The target is a bacterial Cupin type-2 domain-containing protein.

Target sequence: MQKSKVLKPNEINWEPHPQLANAKVAYLLSNRDEKVDVTCLLVHLPAGTQVEKHTHENSDDIVYVLKGKGKMWIDQVGDVPMVEGTFIRIPKGVLHQPRHIEEDLIAYDVFYPFLA

Starting nanobody binder, numbered sequentially along its chain: QVQLQESGGGLVQAGGSLRLSCAKSGRTSGIKAMGWFRQAPGKEREFVAAIGLGLGITNYADSVKGRFTILRDKGMNTAYLQMNSLEPEDTAVYYCAASYRGTIRSPGGVFWGQGTQVTVSS

Modelled complex:
Amino acid sequence: MQKSKVLKPNEINWEPHPQLANAKVAYLLSNRDEKVDVTCLLVHLPAGTQVEKHTHENSDDIVYVLKGKGKMWIDQVGDVPMVEGTFIRIPKGVLHQPRHIEEDLIAYDVFYPFLA
Amino acid sequence: QVQLQESGGGLVQAGGSLRLSCAKSGRTSGIKAMGWFRQAPGKEREFVAAIGLGLGITNYADSVKGRFTILRDKGMNTAYLQMNSLEPEDTAVYYCAASYRGTIRSPGGVFWGQGTQVTVSS
């Protein structure tokens, strides 16, 4: 838990998303593995992936889009584009939905406090 | 087998709020989702809400969206259902559910609690 962590690109371990069929995640830093207070992961949403509107009641959801094309619907905001370089912070309890995933989307995703 | 214990049910007037709790115990290893179903007299048990224990992704029945919130504790042993703006049609026995799958959408393949009564009066 107190060690520095470095992952080279070829050390990133992709695994099935725990809740979305065909989607994948790579846990970079987590309470699950390191007992730290944050979850940092990469998420891969294949084109056409369907995600229901949801909340994270006790965590901010922070998204930085690395590749792909889609939208994020956010309550009180509407649809915002998800393209390379987009930064999105969704406060705890705010309803949101990734949708219209037109190209395979890869994002860096941070939950604070941790989800996993 | 996993064991599920509900609490927090009761009588409330329309417009009011209740919070249900469900604790899992026993053989909990491998449970990946928890949720709630409800059954009104003379009706089939219907889905209410679920939360994944992995990444906390939630699902809701259309009839409760915006009024109910499903939560989990930090230790992932307890799921909560915060029910606001309750209506008489929310009256039912509420059952906690748990699953080895990452989502819960239907009654199939889940483990059940004993149920807790929620009654919403006019």

Every structure and binding outcome here is a computed prediction, and none is a measurement.

The first candidate, G56E in the binder's CDR2 loop, is worth a look, because it is predicted to improve binding to the target. The starting design has no reliable placement, whereas this one settles with the backbone of E56 hydrogen-bonded to target Q19 and the residue resting against target L115. Replacing a flexible glycine may steady the loop, so the gain need not come from the charge. This candidate becomes the incumbent, the design on which further mutations are made.

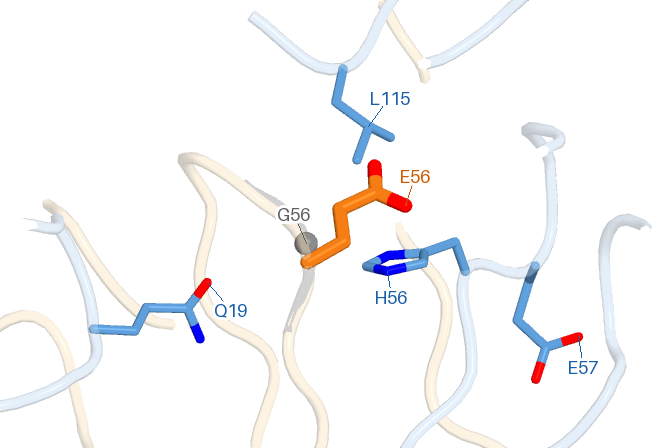
G56E near target Q19, H56, E57 and L115, with the old side chain in gray, the new one in orange and target residues in blue. The close-ups each come from a single predicted structure, whose polar contacts are dashed; the text follows the consensus of the predictions, so the two can differ.

In the presence of G54L+T58S+N59T, all in CDR2, predicted binding appears enhanced. Each position previously only grazed the target. Now binder L54 lies against target P18, binder S58 forms a backbone-to-backbone hydrogen bond with target T55, and binder T59 meets target E52 and H54.

Other contacts shift too. The backbones of binder E56 and G102 gain hydrogen bonds to target H56 and Q19, respectively, while binder L55 loses its backbone bonds to both and E56 leaves target L115. The loop seems to reseat as a whole, so no single mutation earns the credit. All three carry forward.

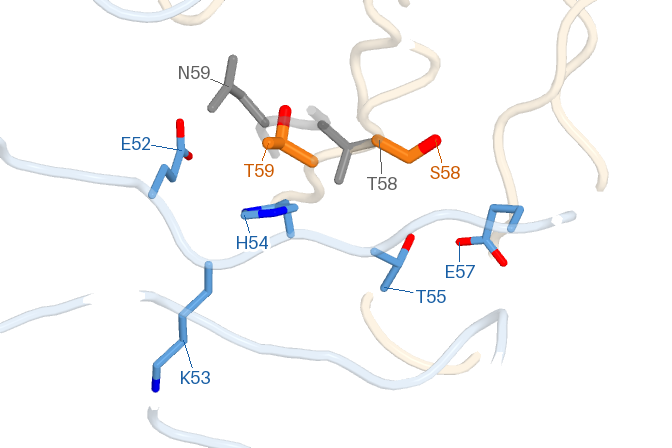
T58S+N59T beside target E52, K53, H54, T55 and E57.

With G52T+I57V+T59A, the binder appears to bind much less tightly in the model, and no dependable pose emerges. In the incumbent, binder G52 brushes target Q19, I57 sits against target Q19 and H54, and T59 against target E52 and H54. Crowding at the glycine or shrinking either packing side chain could be responsible. The incumbent stays.

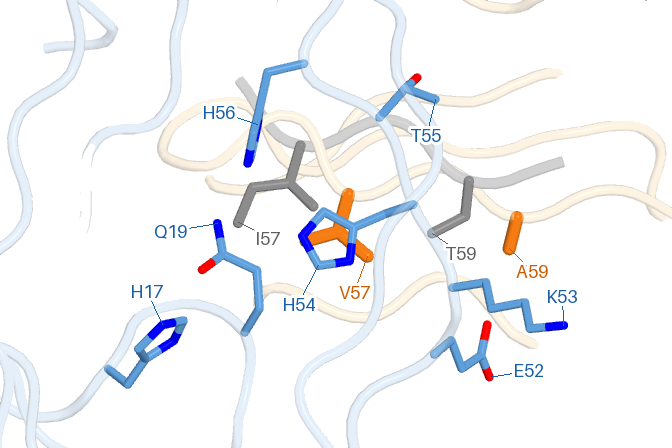
I57V+T59A with target Q19, E52, H54 and their neighbors.

G52A+E56D+I57L merits a look, because it is predicted to impair binding severely. Binder E56 had hydrogen bonds to target H56 and N58, and I57 leaned on target Q19 and H54, but the candidate cannot be placed reliably. Each mutation is chemically modest, which suggests that CDR2 is sensitive to small changes in shape. None is kept.

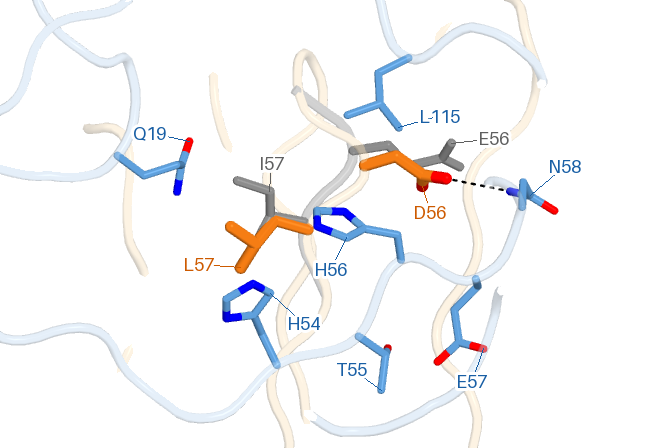
E56D+I57L among target Q19, H54, H56, N58 and L115.

In the presence of E56A, computed binding appears stronger. Alanine gives up the hydrogen bond to target N58 but keeps the backbone bond to target H56, and binder L55 regains its own backbone bond to that histidine. The carboxylate therefore seems dispensable, and a small side chain may let the main chain lie more favorably against the target. A56 joins the incumbent.

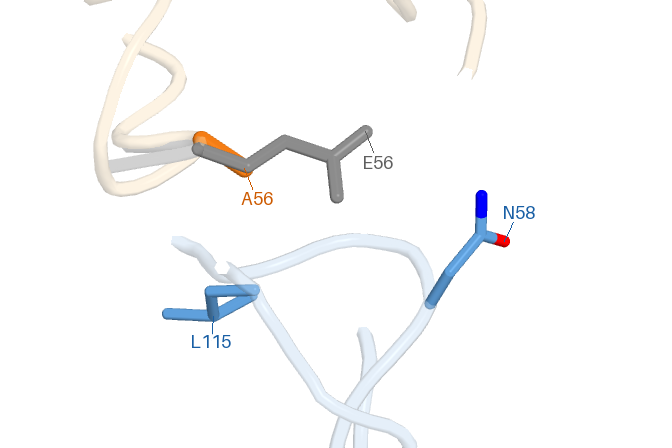
E56A next to target N58 and L115.

With A56G+I57W+S58A, the binder is expected to hold the target far less tightly. W57 keeps the isoleucine's contacts with target Q19, H54 and H56 and adds target H17, L20 and V51. Binder A58 retains the backbone pairing with target T55, and binder L54 reaches target A116. Binder G56, however, loses the backbone bond to target H56. A looser loop may outweigh the added packing, though the three effects cannot be separated. The candidate is set aside.

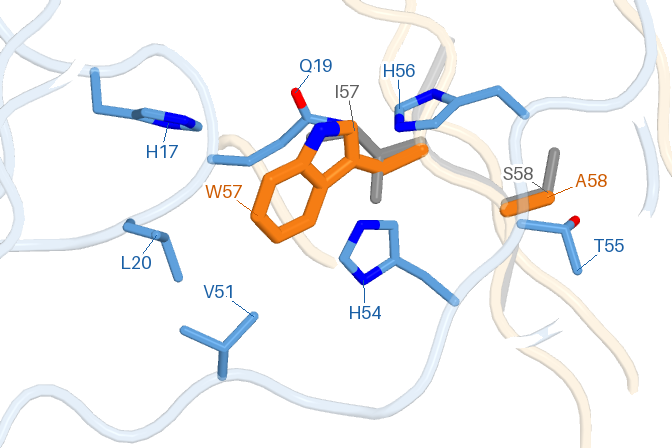
I57W+S58A with target H17, Q19, L20, V51, H54 and T55.

G52L+A56D+S58G deserves attention, because it sharply weakens predicted binding and leaves no credible pose. Binder A56 and S58 had supplied backbone bonds to target H56 and T55. Aspartate and glycine could unsettle that stretch, while leucine adds bulk where binder G52 lay close to target Q19. The incumbent is unchanged.

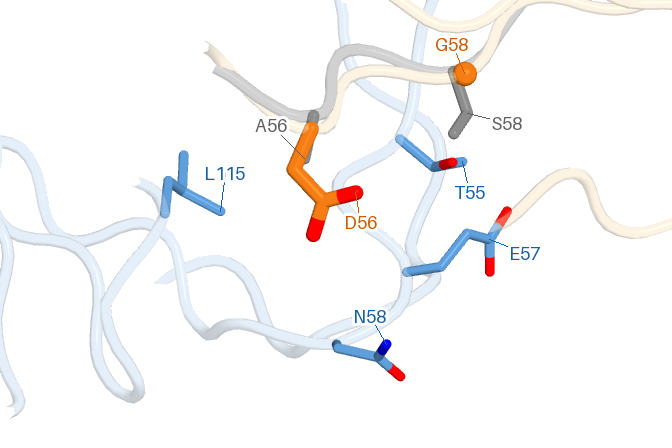
A56D+S58G laid onto the earlier design's pose, near target T55, E57, N58 and L115.

In the presence of S106T, in CDR3, modeled binding appears essentially unaffected. Neither serine nor threonine makes a lasting contact with the target, so the extra methyl group presumably has little to act on. The incumbent keeps S106.

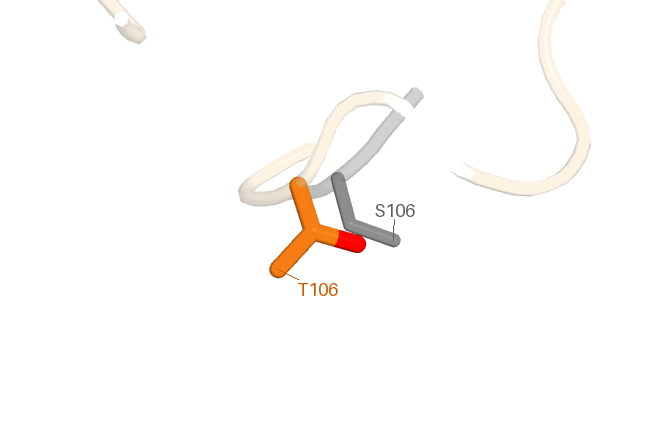
S106T, with no target residue close enough to be drawn.

With G52D+T103F+R105S, the binder is predicted to bind far more weakly, and its placement becomes uncertain. In CDR3, binder T103 only skimmed target Q19, but R105 formed a salt bridge with target E52 that a short, neutral serine cannot reproduce. That loss is one plausible cause, and the replacement of binder G52 is another. All three mutations are dropped.

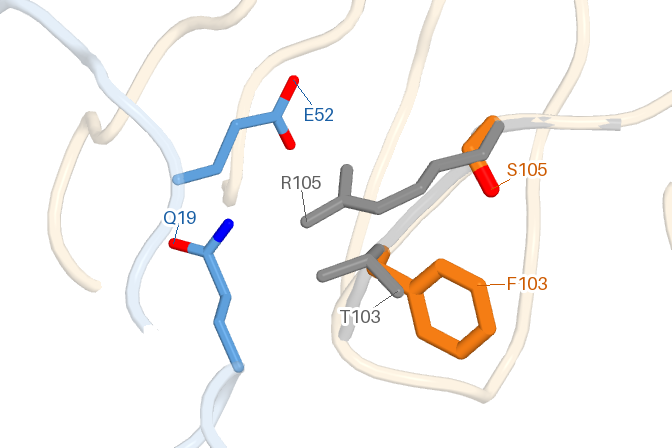
T103F+R105S laid onto the earlier design's pose, beside target Q19 and E52.

G102L, in CDR3, is worth examining, because it greatly impairs computed binding. The glycine's backbone bond to target Q19 gives way to leucine packing against target Q19, L20 and A21. The disturbance reaches CDR2, where binder L55 gains a backbone bond to target Q19 and A56 loses its bond to target H56. The new packing apparently does not repay the lost bonds, and G102 stays.

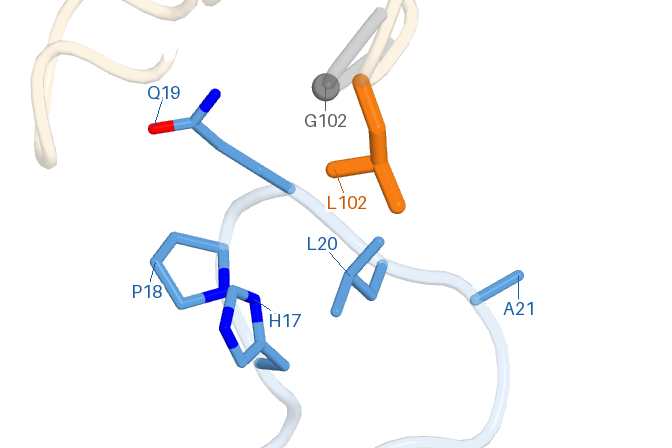
G102L alongside target H17, P18, Q19, L20 and A21.

In the presence of G102S, predicted binding appears greatly diminished. Serine touches target Q19, but the backbone hydrogen bond is again missing. Since a small polar side chain and a larger nonpolar one both lose it, the bond probably depends on a close approach or backbone conformation that glycine allows. The incumbent stands.

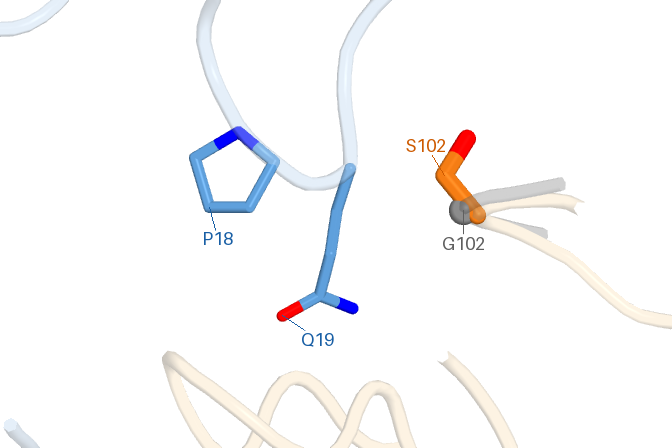
G102S beside target P18 and Q19.

With L55F+S58T+R105T, the modeled binder appears to bind much less tightly and finds no settled pose. Binder L55 had nestled against target P18, Y27 and L115, where a rigid aromatic ring may not fit. The candidate also alters binder S58, the backbone partner of target T55, and removes the arginine that paired with target E52. The blame cannot be divided, and nothing carries forward.

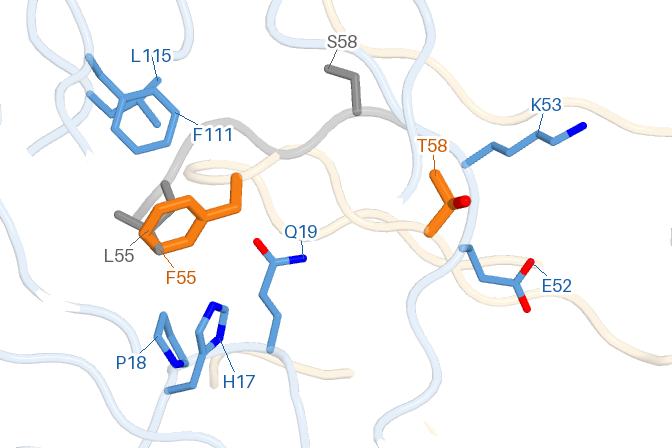
L55F+S58T with target P18, Q19, E52, K53, F111 and L115.

L55I is instructive, because it is predicted to reduce binding steeply. Isoleucine still meets target P18, but it loses the leucine's contacts with target Y27 and L115 and the backbone bond to target H56. The two side chains are isomers, so shape is the likely explanation: branching next to the backbone changes both the reach of the side chain and the freedom of the main chain. L55 is retained.

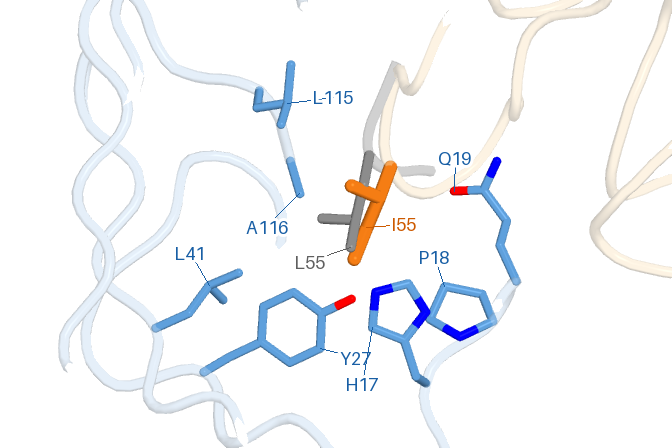
L55I among target P18, Y27, L41, L115 and A116.

In the presence of I57R, binding appears about the same in the prediction. Arginine lies against target Q19, H54 and H56, just as isoleucine does. Its long aliphatic stem may stand in for the nonpolar side chain, while its charge finds no salt-bridge partner. The incumbent keeps I57.

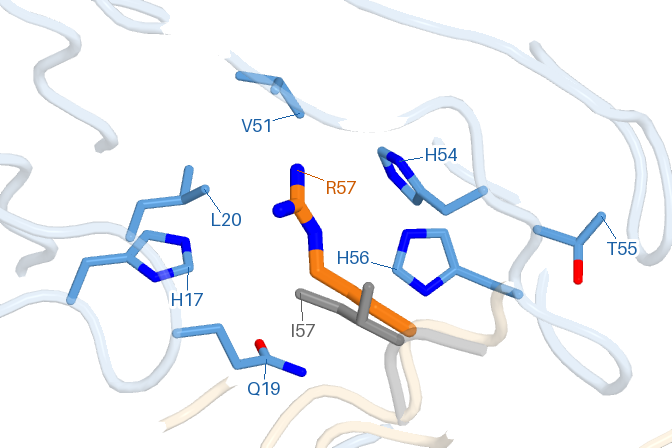
I57R near target Q19, H54, H56 and surrounding residues.

With T59N, the binder is expected to bind far less tightly. Threonine rested against target E52, and restoring the original asparagine leaves no trustworthy pose. The compact, branched threonine may suit this spot beside the backbone pairing of binder S58. An earlier incumbent did dock with N59, so the effect probably depends on neighboring residues, and the contacts alone do not explain its size. T59 stays.

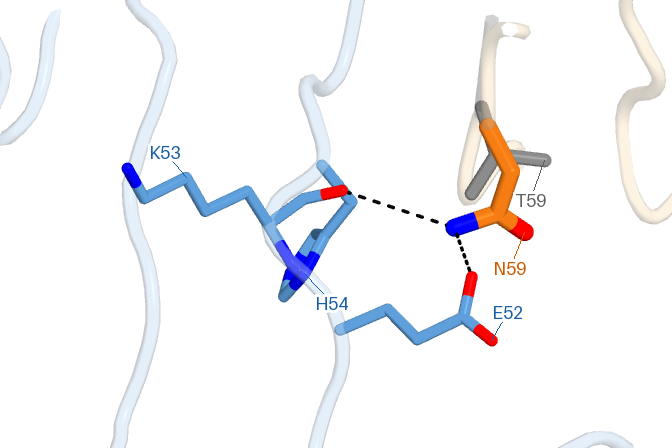
T59N beside target E52, K53 and H54.

L54G+L55V+I57V is worth a look, because it badly impairs modeled binding. Each mutation trims a nonpolar side chain: binder L54 had covered target P18, L55 target P18, Y27 and L115, and I57 target Q19, H54 and H56. No reliable pose remains, plausibly because CDR2 now buries too little surface. The incumbent is kept.

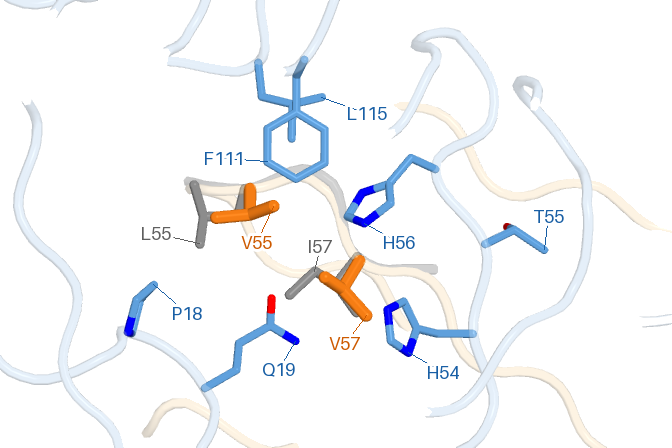
L55V+I57V laid onto the earlier design's pose, with target P18, Q19, H54, H56 and L115.

In the presence of A33T+I57W+R101K, predicted binding appears enhanced. W57 keeps target Q19 and H54, gives up packing against target H56, and extends to target H17, L20 and V51. In CDR1, binder T33 lightly touches target Q19 where alanine had no stable contact, and binder position 101 in CDR3 makes none before or after.

The broad tryptophan ring is the likeliest contributor, although no candidate isolates it. It also appeared in the much poorer A56G+I57W+S58A, so any benefit seems to depend on the residues around it. All three mutations are kept.

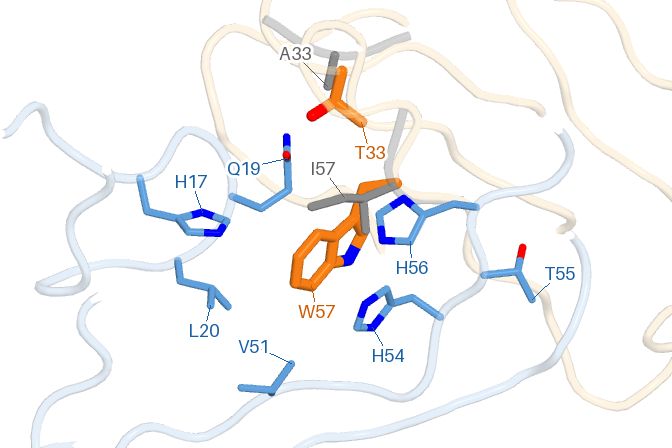
A33T+I57W with target H17, Q19, L20, V51, H54, T55 and H56.

This last candidate is the best design overall, predicted to bind far better than the start.

Final sequence: QVQLQESGGGLVQAGGSLRLSCAKSGRTSGIKTMGWFRQAPGKEREFVAAIGLLLAWSTYADSVKGRFTILRDKGMNTAYLQMNSLEPEDTAVYYCAASYKGTIRSPGGVFWGQGTQVTVSS

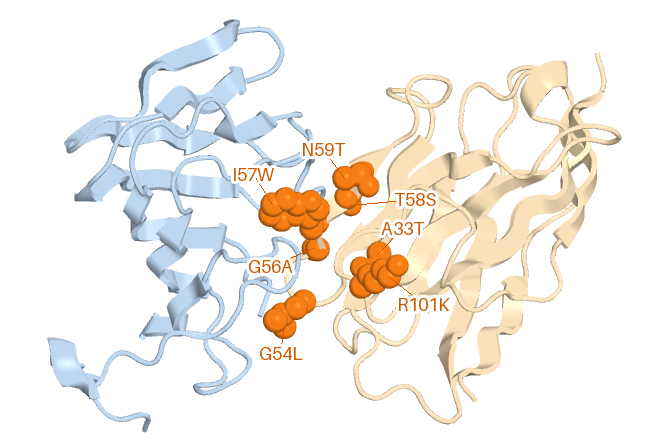
The final complex, with the target in pale blue, the binder in pale orange and side chains that differ from the start as orange spheres.

Against this target, the predictions favor a binder whose CDR2 backbone lies along the target loop containing T55 and H56. In the confidently modeled final complex, binder L55 and A56 bond through their backbones to target H56, and binder S58 pairs with the backbone of target T55. Alanine is preferred to glutamate at binder position 56, even at the cost of a side-chain hydrogen bond.

Around that backbone, the favored side chains supply well-shaped packing. Binder L54 and L55 cover target P18 and reach target A116 and L115, respectively. Binder position 57 accepts isoleucine or arginine, and the best design uses tryptophan there to span target H17, Q19, L20, V51 and H54. Binder position 59 favors threonine, against target E52 and H54.

In CDR3, the predictions favor glycine at 102 for its backbone bond to target Q19, and probably arginine at 105 for its salt bridge with target E52. The framework adds contacts that no mutation tests: binder Y60, T69 and L71 with target E57, K65 with target L95, R72 with the backbone of target L115, and K74 with target F114.

The clearest changes to avoid are L55I, T59N, G102L and G102S, each of which alone causes a large predicted loss. Replacing binder G52 or R105, or trimming the nonpolar CDR2 side chains, also fares poorly, though only combinations show this. Added packing at the expense of the backbone hydrogen bonds to target H56 and Q19 is generally a poor trade in these predictions.